The site on this histidine kinase from Desulfuromonadales poses a problem of mixed chemistry. Nonpolar isoleucine, proline and alanine side chains lie among serines, a glutamine and lysines, spread over helices and loops. A binder has to cover the greasy parts without leaving the neighboring polar groups buried and unpartnered.

Target sequence: MITLLIVDDSPIARQILKKCLPKEDNYSIIEACNGQEALEKFRQFRPEITFMDMTMPVMDGFQAIAEIKKLDPQAIIIAATADVQKKAKQRIADLGALMHLPKPASPKAVRDALAKAEQALREQI

Starting binder, a minibinder of 66 residues: SSEVESILREGEEMVERAEDDDEHFNFLLPIVEEEAEKEAGGDEYASYEILRELRELARAKKEARQ

In silico complex, binder last:
Amino acid sequence: MITLLIVDDSPIARQILKKCLPKEDNYSIIEACNGQEALEKFRQFRPEITFMDMTMPVMDGFQAIAEIKKLDPQAIIIAATADVQKKAKQRIADLGALMHLPKPASPKAVRDALAKAEQALREQI
Amino acid sequence: SSEVESILREGEEMVERAEDDDEHFNFLLPIVEEEAEKEAGGDEYASYEILRELRELARAKKEARQ
């Protein structure tokens, strides 16, 4: 069973992402509403895949990714963002995120991101 | 209330940013409506007006695309 950490300060955004998950797959879901909570839950539960919202107003997702990567350099992080500009994409890649996911999430985009993340999980051994 | 207005604004942005046609839009709309209704449940007049505005915006946006 794969454990997902979903980090977003918006309850609507978290619900949209959960509704995008493939029905045929068994995921264990952990939620966080800010970067600090994300760090604590990552430390405690060691999720296989993290969806990190990059648009959070208080502590941004860039800092949260950096802190998670310090804890686990192999952490698989999908950066959810509405900002698809080249600079934002480059900053996400430089932090070591696997990929970006456009917001609002869609079932197809989330399925594709999960397939890539699960392949990356298989390749880490 | 400002919390309800924030939810409505976020819902409108999500509806506008839907990258696909009617399928993505129809997927998002009930989720946004449910969350707006949940938050507005403690403010009966504001909640009904916000839910109504969101539904009308989504319908108008859908019609404009045709």

Every structure and outcome here comes from computation, with a model judging each interface, and nothing has been measured.

The binder's first two helices face the target's stretch from Ser10 to Cys20 and its segment around Pro104. A script chooses the edits, which are always to binder residues, and each trial is built on and compared with the running best.

Trial 1 is Glu10Asp+Glu63Ala. Glu10, in the first helix, hydrogen-bonds to the target's Ser10, while Glu63, in the third, has no lasting contact with the target. By the model, this variant is much more likely to bind, and it becomes the running best with both edits. Asp10 keeps the hydrogen bond, Ala63 stays clear of the target, and the binder's Glu39 now meets the target's Pro11. The shorter acid may hold the bond with less flexibility, or alanine may steady its helix, but the two contributions cannot be separated.

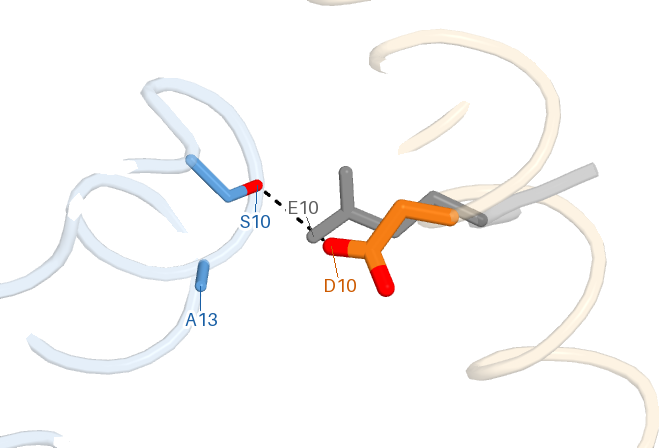
Glu10Asp beside the target's Ser10 and Ala13, with the old side chain in gray, the new one in orange and target residues in blue. Throughout, dashed lines are the polar contacts of just the one model drawn; the text follows the consensus of the predictions, so the two can differ.

Trial 2 makes the edit Glu35Met in the second helix, where the glutamate lies against the target's Ile12 and Gln15. The model rates the result less likely to bind, and Glu35 stays. Methionine keeps both neighbors and also reaches the target's Pro11, which the binder's Glu39 ceases to touch. A carboxylate may suit this partly polar spot better than extra nonpolar surface does.

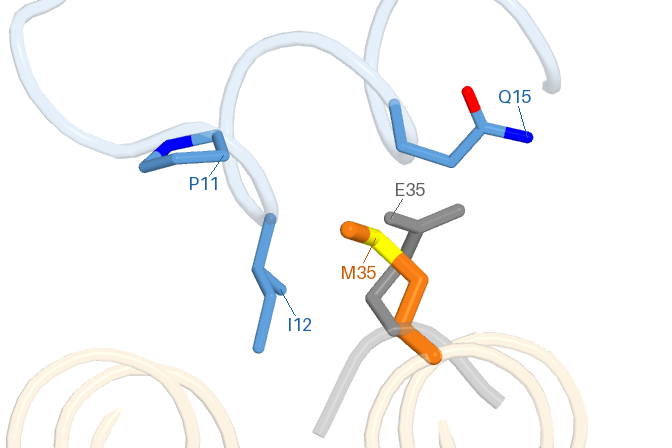
Glu35Met with the target's Pro11, Ile12 and Gln15.

Trial 3 combines Phe27Tyr+Val32Ile, both in the second helix. Phe27 rests against the target's Lys19, Cys20 and Pro107, and Val32 against its Ile12. Binding is much less likely, by the model, and the pair is dropped. The variant cannot be placed reliably on the target, so there are no new contacts to read. A buried hydroxyl or an extra methyl could each disturb a close fit, and either may be responsible.

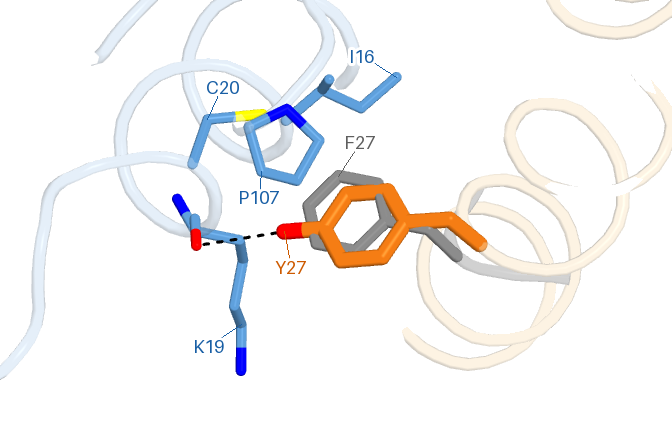
Phe27Tyr with the target's Ile16, Lys19, Cys20 and Pro107.

Trial 4 tests Met14Phe. From the first helix, Met14 reaches the target's Ile12, Ala13, Ile16 and Pro104, linking the two parts of the site. The model finds this variant far less likely to bind, so methionine remains. Phenylalanine keeps those neighbors and adds the target's Lys103. The binder's Arg17 gains the target's Ala82, while its Glu39 loses Pro11. The rigid ring is probably too bulky for a space that a flexible chain can follow.

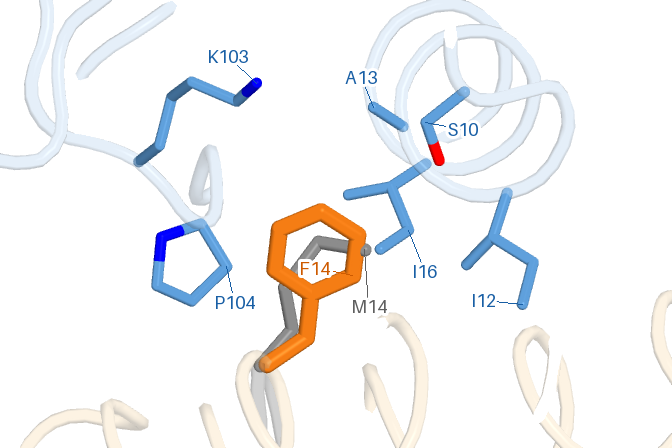
Met14Phe among the target's Ile12, Ala13, Ile16, Lys103 and Pro104.

Trial 5 is Met14Glu+Leu28Arg. Leu28, in the second helix, shares the target's Ile16 and Pro104 with Met14, which also covers Ile12 and Ala13. With these edits the design is much less likely to bind, by the model, and neither is kept. No dependable arrangement of the complex emerges. The cost of burying charge against nonpolar side chains is a plausible cause, though it cannot be assigned to either edit.

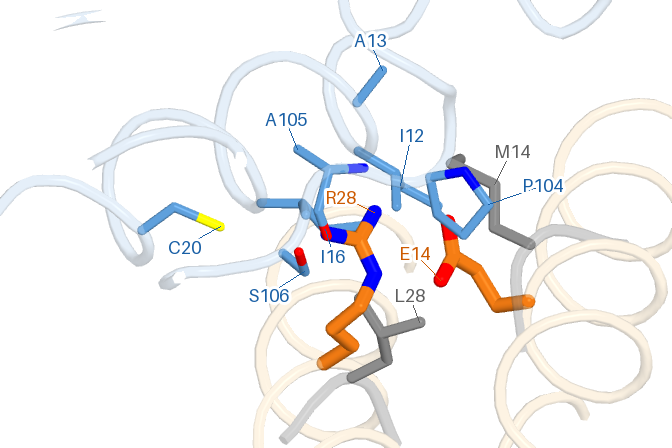
Met14Glu+Leu28Arg laid onto the earlier design's pose, near the target's Ile12, Ile16 and Pro104.

Trial 6 introduces Ala36Ile in the second helix, where the alanine only grazes the target's Ile12. The model judges the variant far more likely to bind, and Ile36 joins Asp10 and Ala63 in the running best. Isoleucine itself still makes only marginal contact with Ile12, but the binder's Val32 now reaches the target's Ile16. Direct contact hardly explains so large a gain. The larger side chain may help seat the helix against the target.

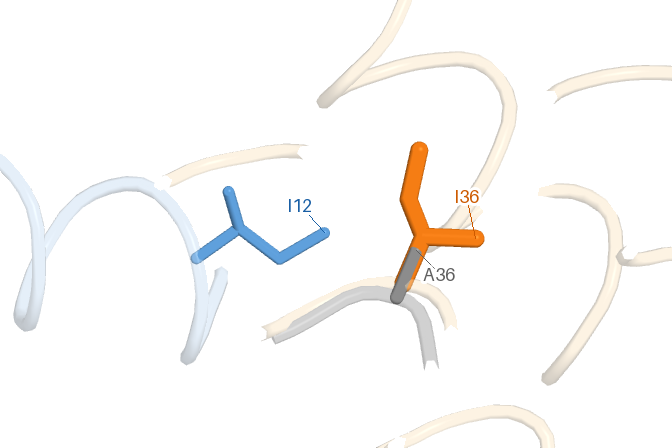
Ala36Ile near the target's Ile12.

Trial 7 shortens a second-helix side chain with Ile31Val. Ile31 sits against the target's Ile16 and Lys19. The variant comes out much less likely to bind in the model and is set aside. Valine keeps both neighbors and adds the target's Gln15, and the hydrogen bond from the binder's Asp10 to the target's Ser10, no longer steady in the running best, reappears. However, the binder's Ile7 loses the target's Pro11, and its Val32 loses Ile16. Removing a single carbon seems to loosen packing well beyond the edited position.

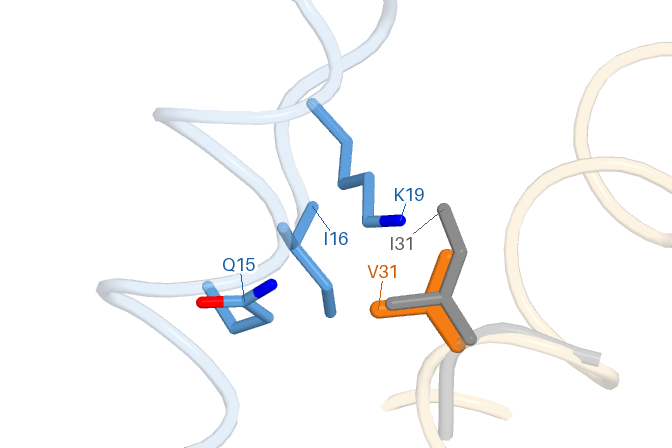
Ile31Val with the target's Gln15, Ile16 and Lys19.

Trial 8 pairs Met14Phe+Lys38Val. Met14 spans the target's Ile12, Ala13, Ile16 and Pro104, whereas Lys38, in the second helix, makes no regular contact. By the model, the pair leaves the design far less likely to bind, and it is discarded. The ring again adds the target's Lys103, and Val38 stays off the interface. The target's Gln15 trades the binder's Glu35 for Ile31, and its Ile16 loses Val32. Crowding at position 14 could account for this, although a cost from valine is not excluded.

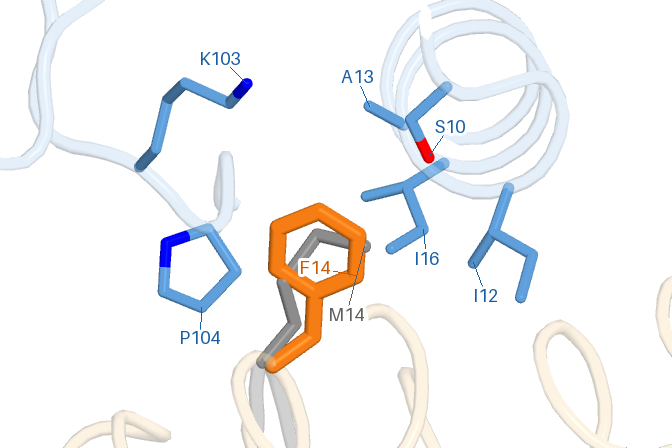
Met14Phe beside the target's Ile12, Ala13, Ile16, Lys103 and Pro104.

Trial 9 is Arg17Phe+His24Met. Arg17, in the first helix, touches the target's Ala82 and Pro104. His24, in the second, lies against the target's Pro104 and Ser106 and hydrogen-bonds to the backbone of its Ala105. The model puts binding as much less likely, so both original residues stay. Phe17 retains only Pro104, Met24 keeps the packing without the hydrogen bond, and the binder's Val32 loses the target's Ile16. Leaving that backbone unpartnered may be costly, but so may losing the arginine.

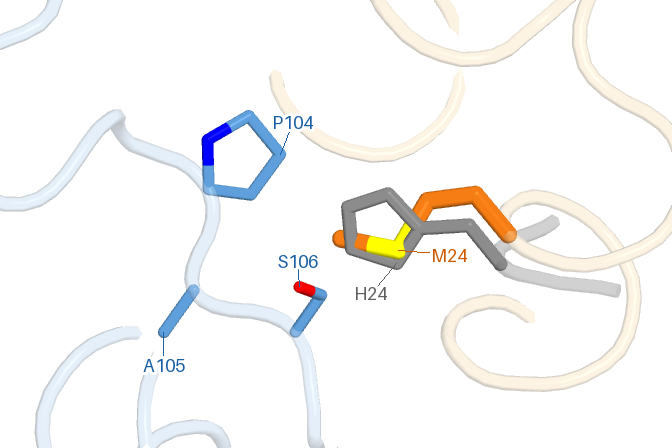
His24Met with the target's Pro104, Ala105 and Ser106.

Trial 10 applies Met14Gln+Glu39Asn. Met14 contacts the target's Ile12, Ala13, Ile16 and Pro104, and Glu39, in the second helix, contacts its Pro11. The variant is about as likely to bind as before, by the model, and the running best is unchanged. Gln14 keeps only Ile16 and Pro104, Asn39 just brushes Pro11 and Ile12, and the binder's Asp10 bonds to the target's Ser10. Glutamine is neutral, flexible and close to methionine in size, which suggests that shape matters more than strict hydrophobicity here. The two edits could also offset each other.

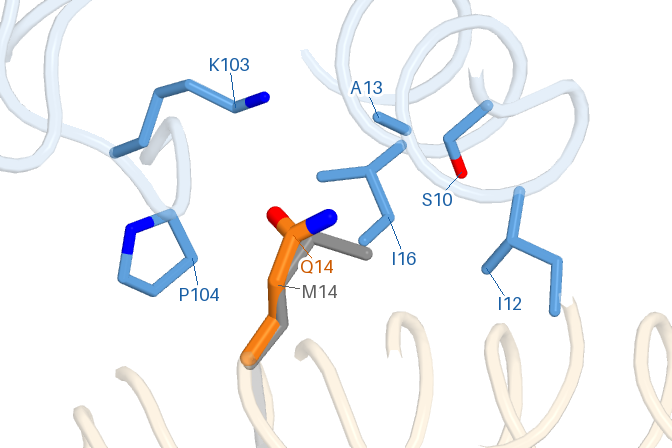
Met14Gln with the target's Ile12, Ala13, Ile16 and Pro104.

Trial 11 is Glu35Asp, shortening the acid that lies against the target's Ile12 and Gln15. This design is less likely to bind, by the model, and glutamate is retained. Aspartate touches the same residues, so the contacts do not explain the drop. Taken with the methionine result, it suggests that both reach and polarity count, and aspartate is also a poorer helix former.

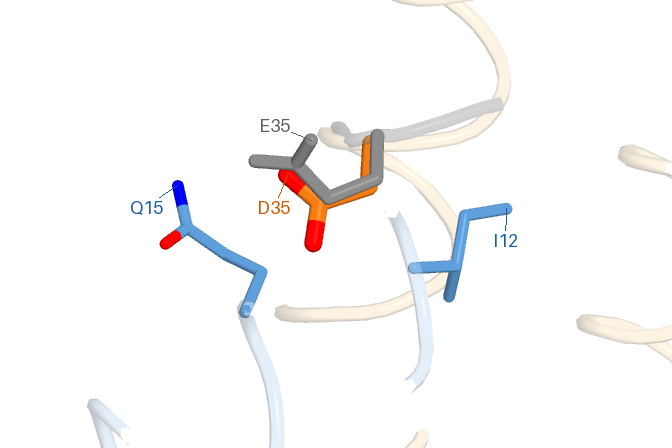
Glu35Asp with the target's Ile12 and Gln15.

Trial 12 brings together Met14Phe+Ile50Thr. Met14 fills the space by the target's Ile12, Ala13, Ile16 and Pro104, while Ile50, in the third helix, has no stable target contact. The model considers the variant far less likely to bind, and it goes no further. Phe14 adds the target's Lys103, and Thr50 remains off the interface. The binder's Asp10 and Ile31 pick up the target's Ser10 and Gln15, respectively, as its Val32 and Glu39 let go of Ile16 and Pro11. The ring probably shifts the fit, and threonine might also weaken the binder's own fold.

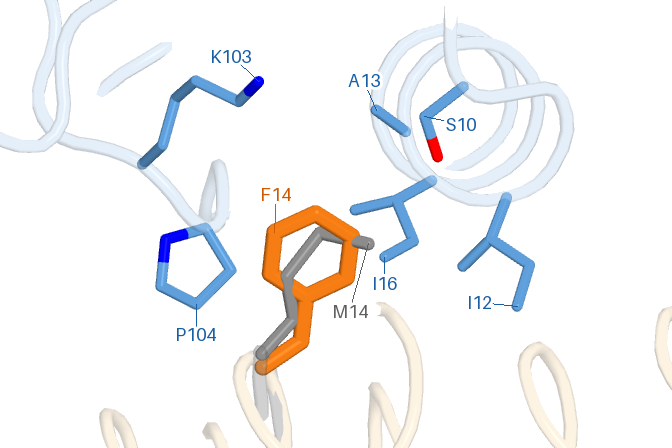
Met14Phe near the target's Ser10, Ile12, Ile16, Lys103 and Pro104.

Trial 13 tests Met14Phe alone, now with Ile36 present, again replacing the methionine that meets the target's Ile12, Ala13, Ile16 and Pro104. Binding becomes much less likely in the model, and Met14 stays. Phenylalanine touches exactly the same residues, while the binder's Ile31 gains the target's Gln15 and its Val32 loses Ile16. The edit is thus enough to cause a large drop on either background, presumably through poor shape fit.

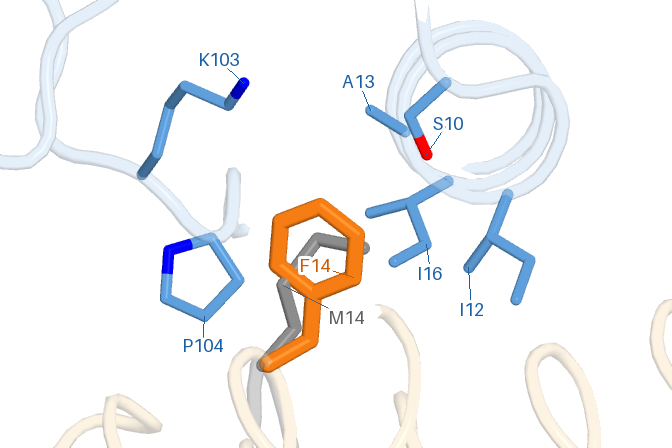
Met14Phe with the target's Ile12, Ala13, Ile16 and Pro104.

Trial 14 replaces two acids with Glu35Leu+Glu39Ser. Glu35 touches the target's Ile12 and Gln15, and Glu39 its Pro11. By the model, the result is far less likely to bind, and both glutamates remain. Leu35 keeps only Ile12, and Ser39 falls out of contact. The binder's Asp10 bonds to the target's Ser10, but its Val32 loses Ile16. Reduced coverage of this edge is a likely reason, with the share of each edit unknown.

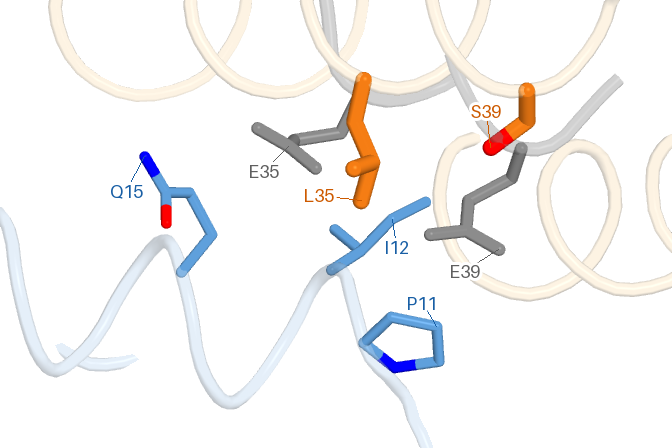
Glu35Leu+Glu39Ser with the target's Pro11, Ile12 and Gln15.

Trial 15 makes the edit His24Leu, removing the ring that touches the target's Pro104 and Ser106 and bonds to its Ala105 backbone. The model finds the variant much less likely to bind, so histidine is kept. Leucine has no persistent target contact. The binder's Ile7, Arg17 and Val32 lose the target's Pro11, Pro104 and Ile16, respectively, although its Asp10 gains Ser10 and its Ile31 gains Gln15. Histidine appears to anchor the binder on this loop, through both its shape and its polar ring.

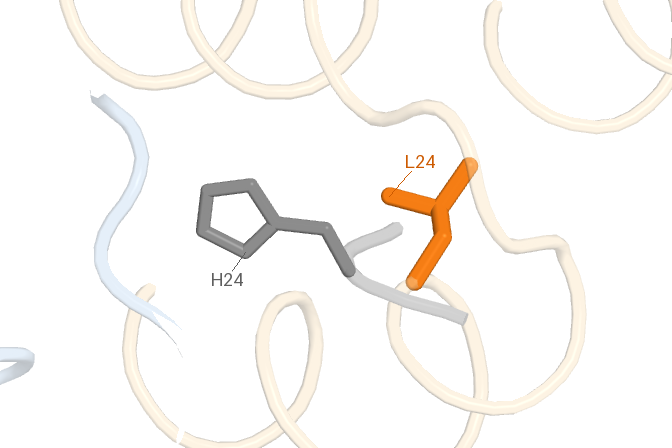
His24Leu with the old binder laid onto the new pose, where no target residue is close enough to be drawn.

Trial 16 is Gly11Thr+His24Tyr. Gly11, in the first helix, is in faint contact with the target's Ile12, and His24 engages its Pro104, Ala105 backbone and Ser106. This variant is far less likely to bind, by the model, and is not adopted. Thr11 still only skims Ile12. Tyr24 preserves the backbone hydrogen bond and lies against all of Pro104, Ala105 and Ser106, and the binder's Asp10 bonds to the target's Ser10. Yet the binder's Arg17 and Leu28 lose Pro104, and its Ile7 loses Pro11. The longer ring may push the loop away, or threonine may crowd the first helix. Keeping the hydrogen bond does not suffice in this pair.

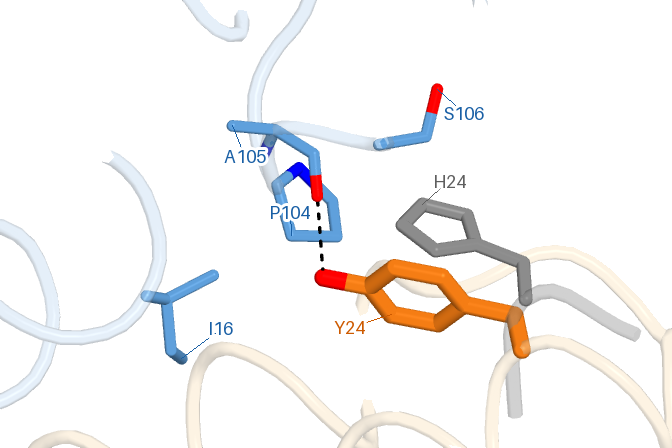
His24Tyr with the target's Ile16, Pro104, Ala105 and Ser106.

The best design overall comes from trial 6 and carries Glu10Asp+Ala36Ile+Glu63Ala. By the model, it is much more likely to bind than the starting design, and its interface is predicted with confidence.

Final binder: SSEVESILRDGEEMVERAEDDDEHFNFLLPIVEEEIEKEAGGDEYASYEILRELRELARAKKAARQ

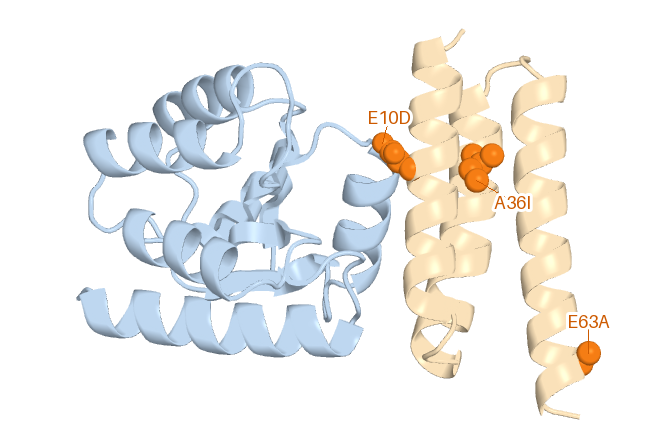
The whole final complex, with the target in pale blue, the binder in pale orange and the side chains that differ from the start as orange spheres.

For this target, the predictions favor a closely fitted nonpolar center. The binder's Met14, Leu28, Ile31 and Val32 surround the target's Ile16, with Ile7 covering its Pro11 and Ile12, and Phe27 covering its Lys19, Cys20 and Pro107. Position 14 does best with a slender, flexible, uncharged side chain, methionine or possibly glutamine, and position 31 with the full length of isoleucine. Isoleucine is also favored over alanine at 36, apparently for an indirect reason.

Around that center, the predictions favor polar side chains of the right reach: histidine at 24 for the target's Ala105 backbone and glutamate at 35 beside its Ile12 and Gln15. The binder's Arg17, by the target's Ala82 and Pro104, and Glu39, by its Pro11, complete the rim, though neither is tested alone. Asp10 and Ala63 are supported only as a pair, and the hydrogen bond to the target's Ser10 is a poor guide because it also appears in disfavored variants.

The edits to avoid, by the model, are phenylalanine at 14, valine at 31, leucine at 24, and methionine or aspartate at 35. Charges at 14 and 28, added bulk at 27 and 32, and methionine or tyrosine at 24 are disfavored in the combinations tried. Touching more of the target is no guarantee of improvement, and the predictions favor side chains that fit while leaving their neighbors' contacts intact.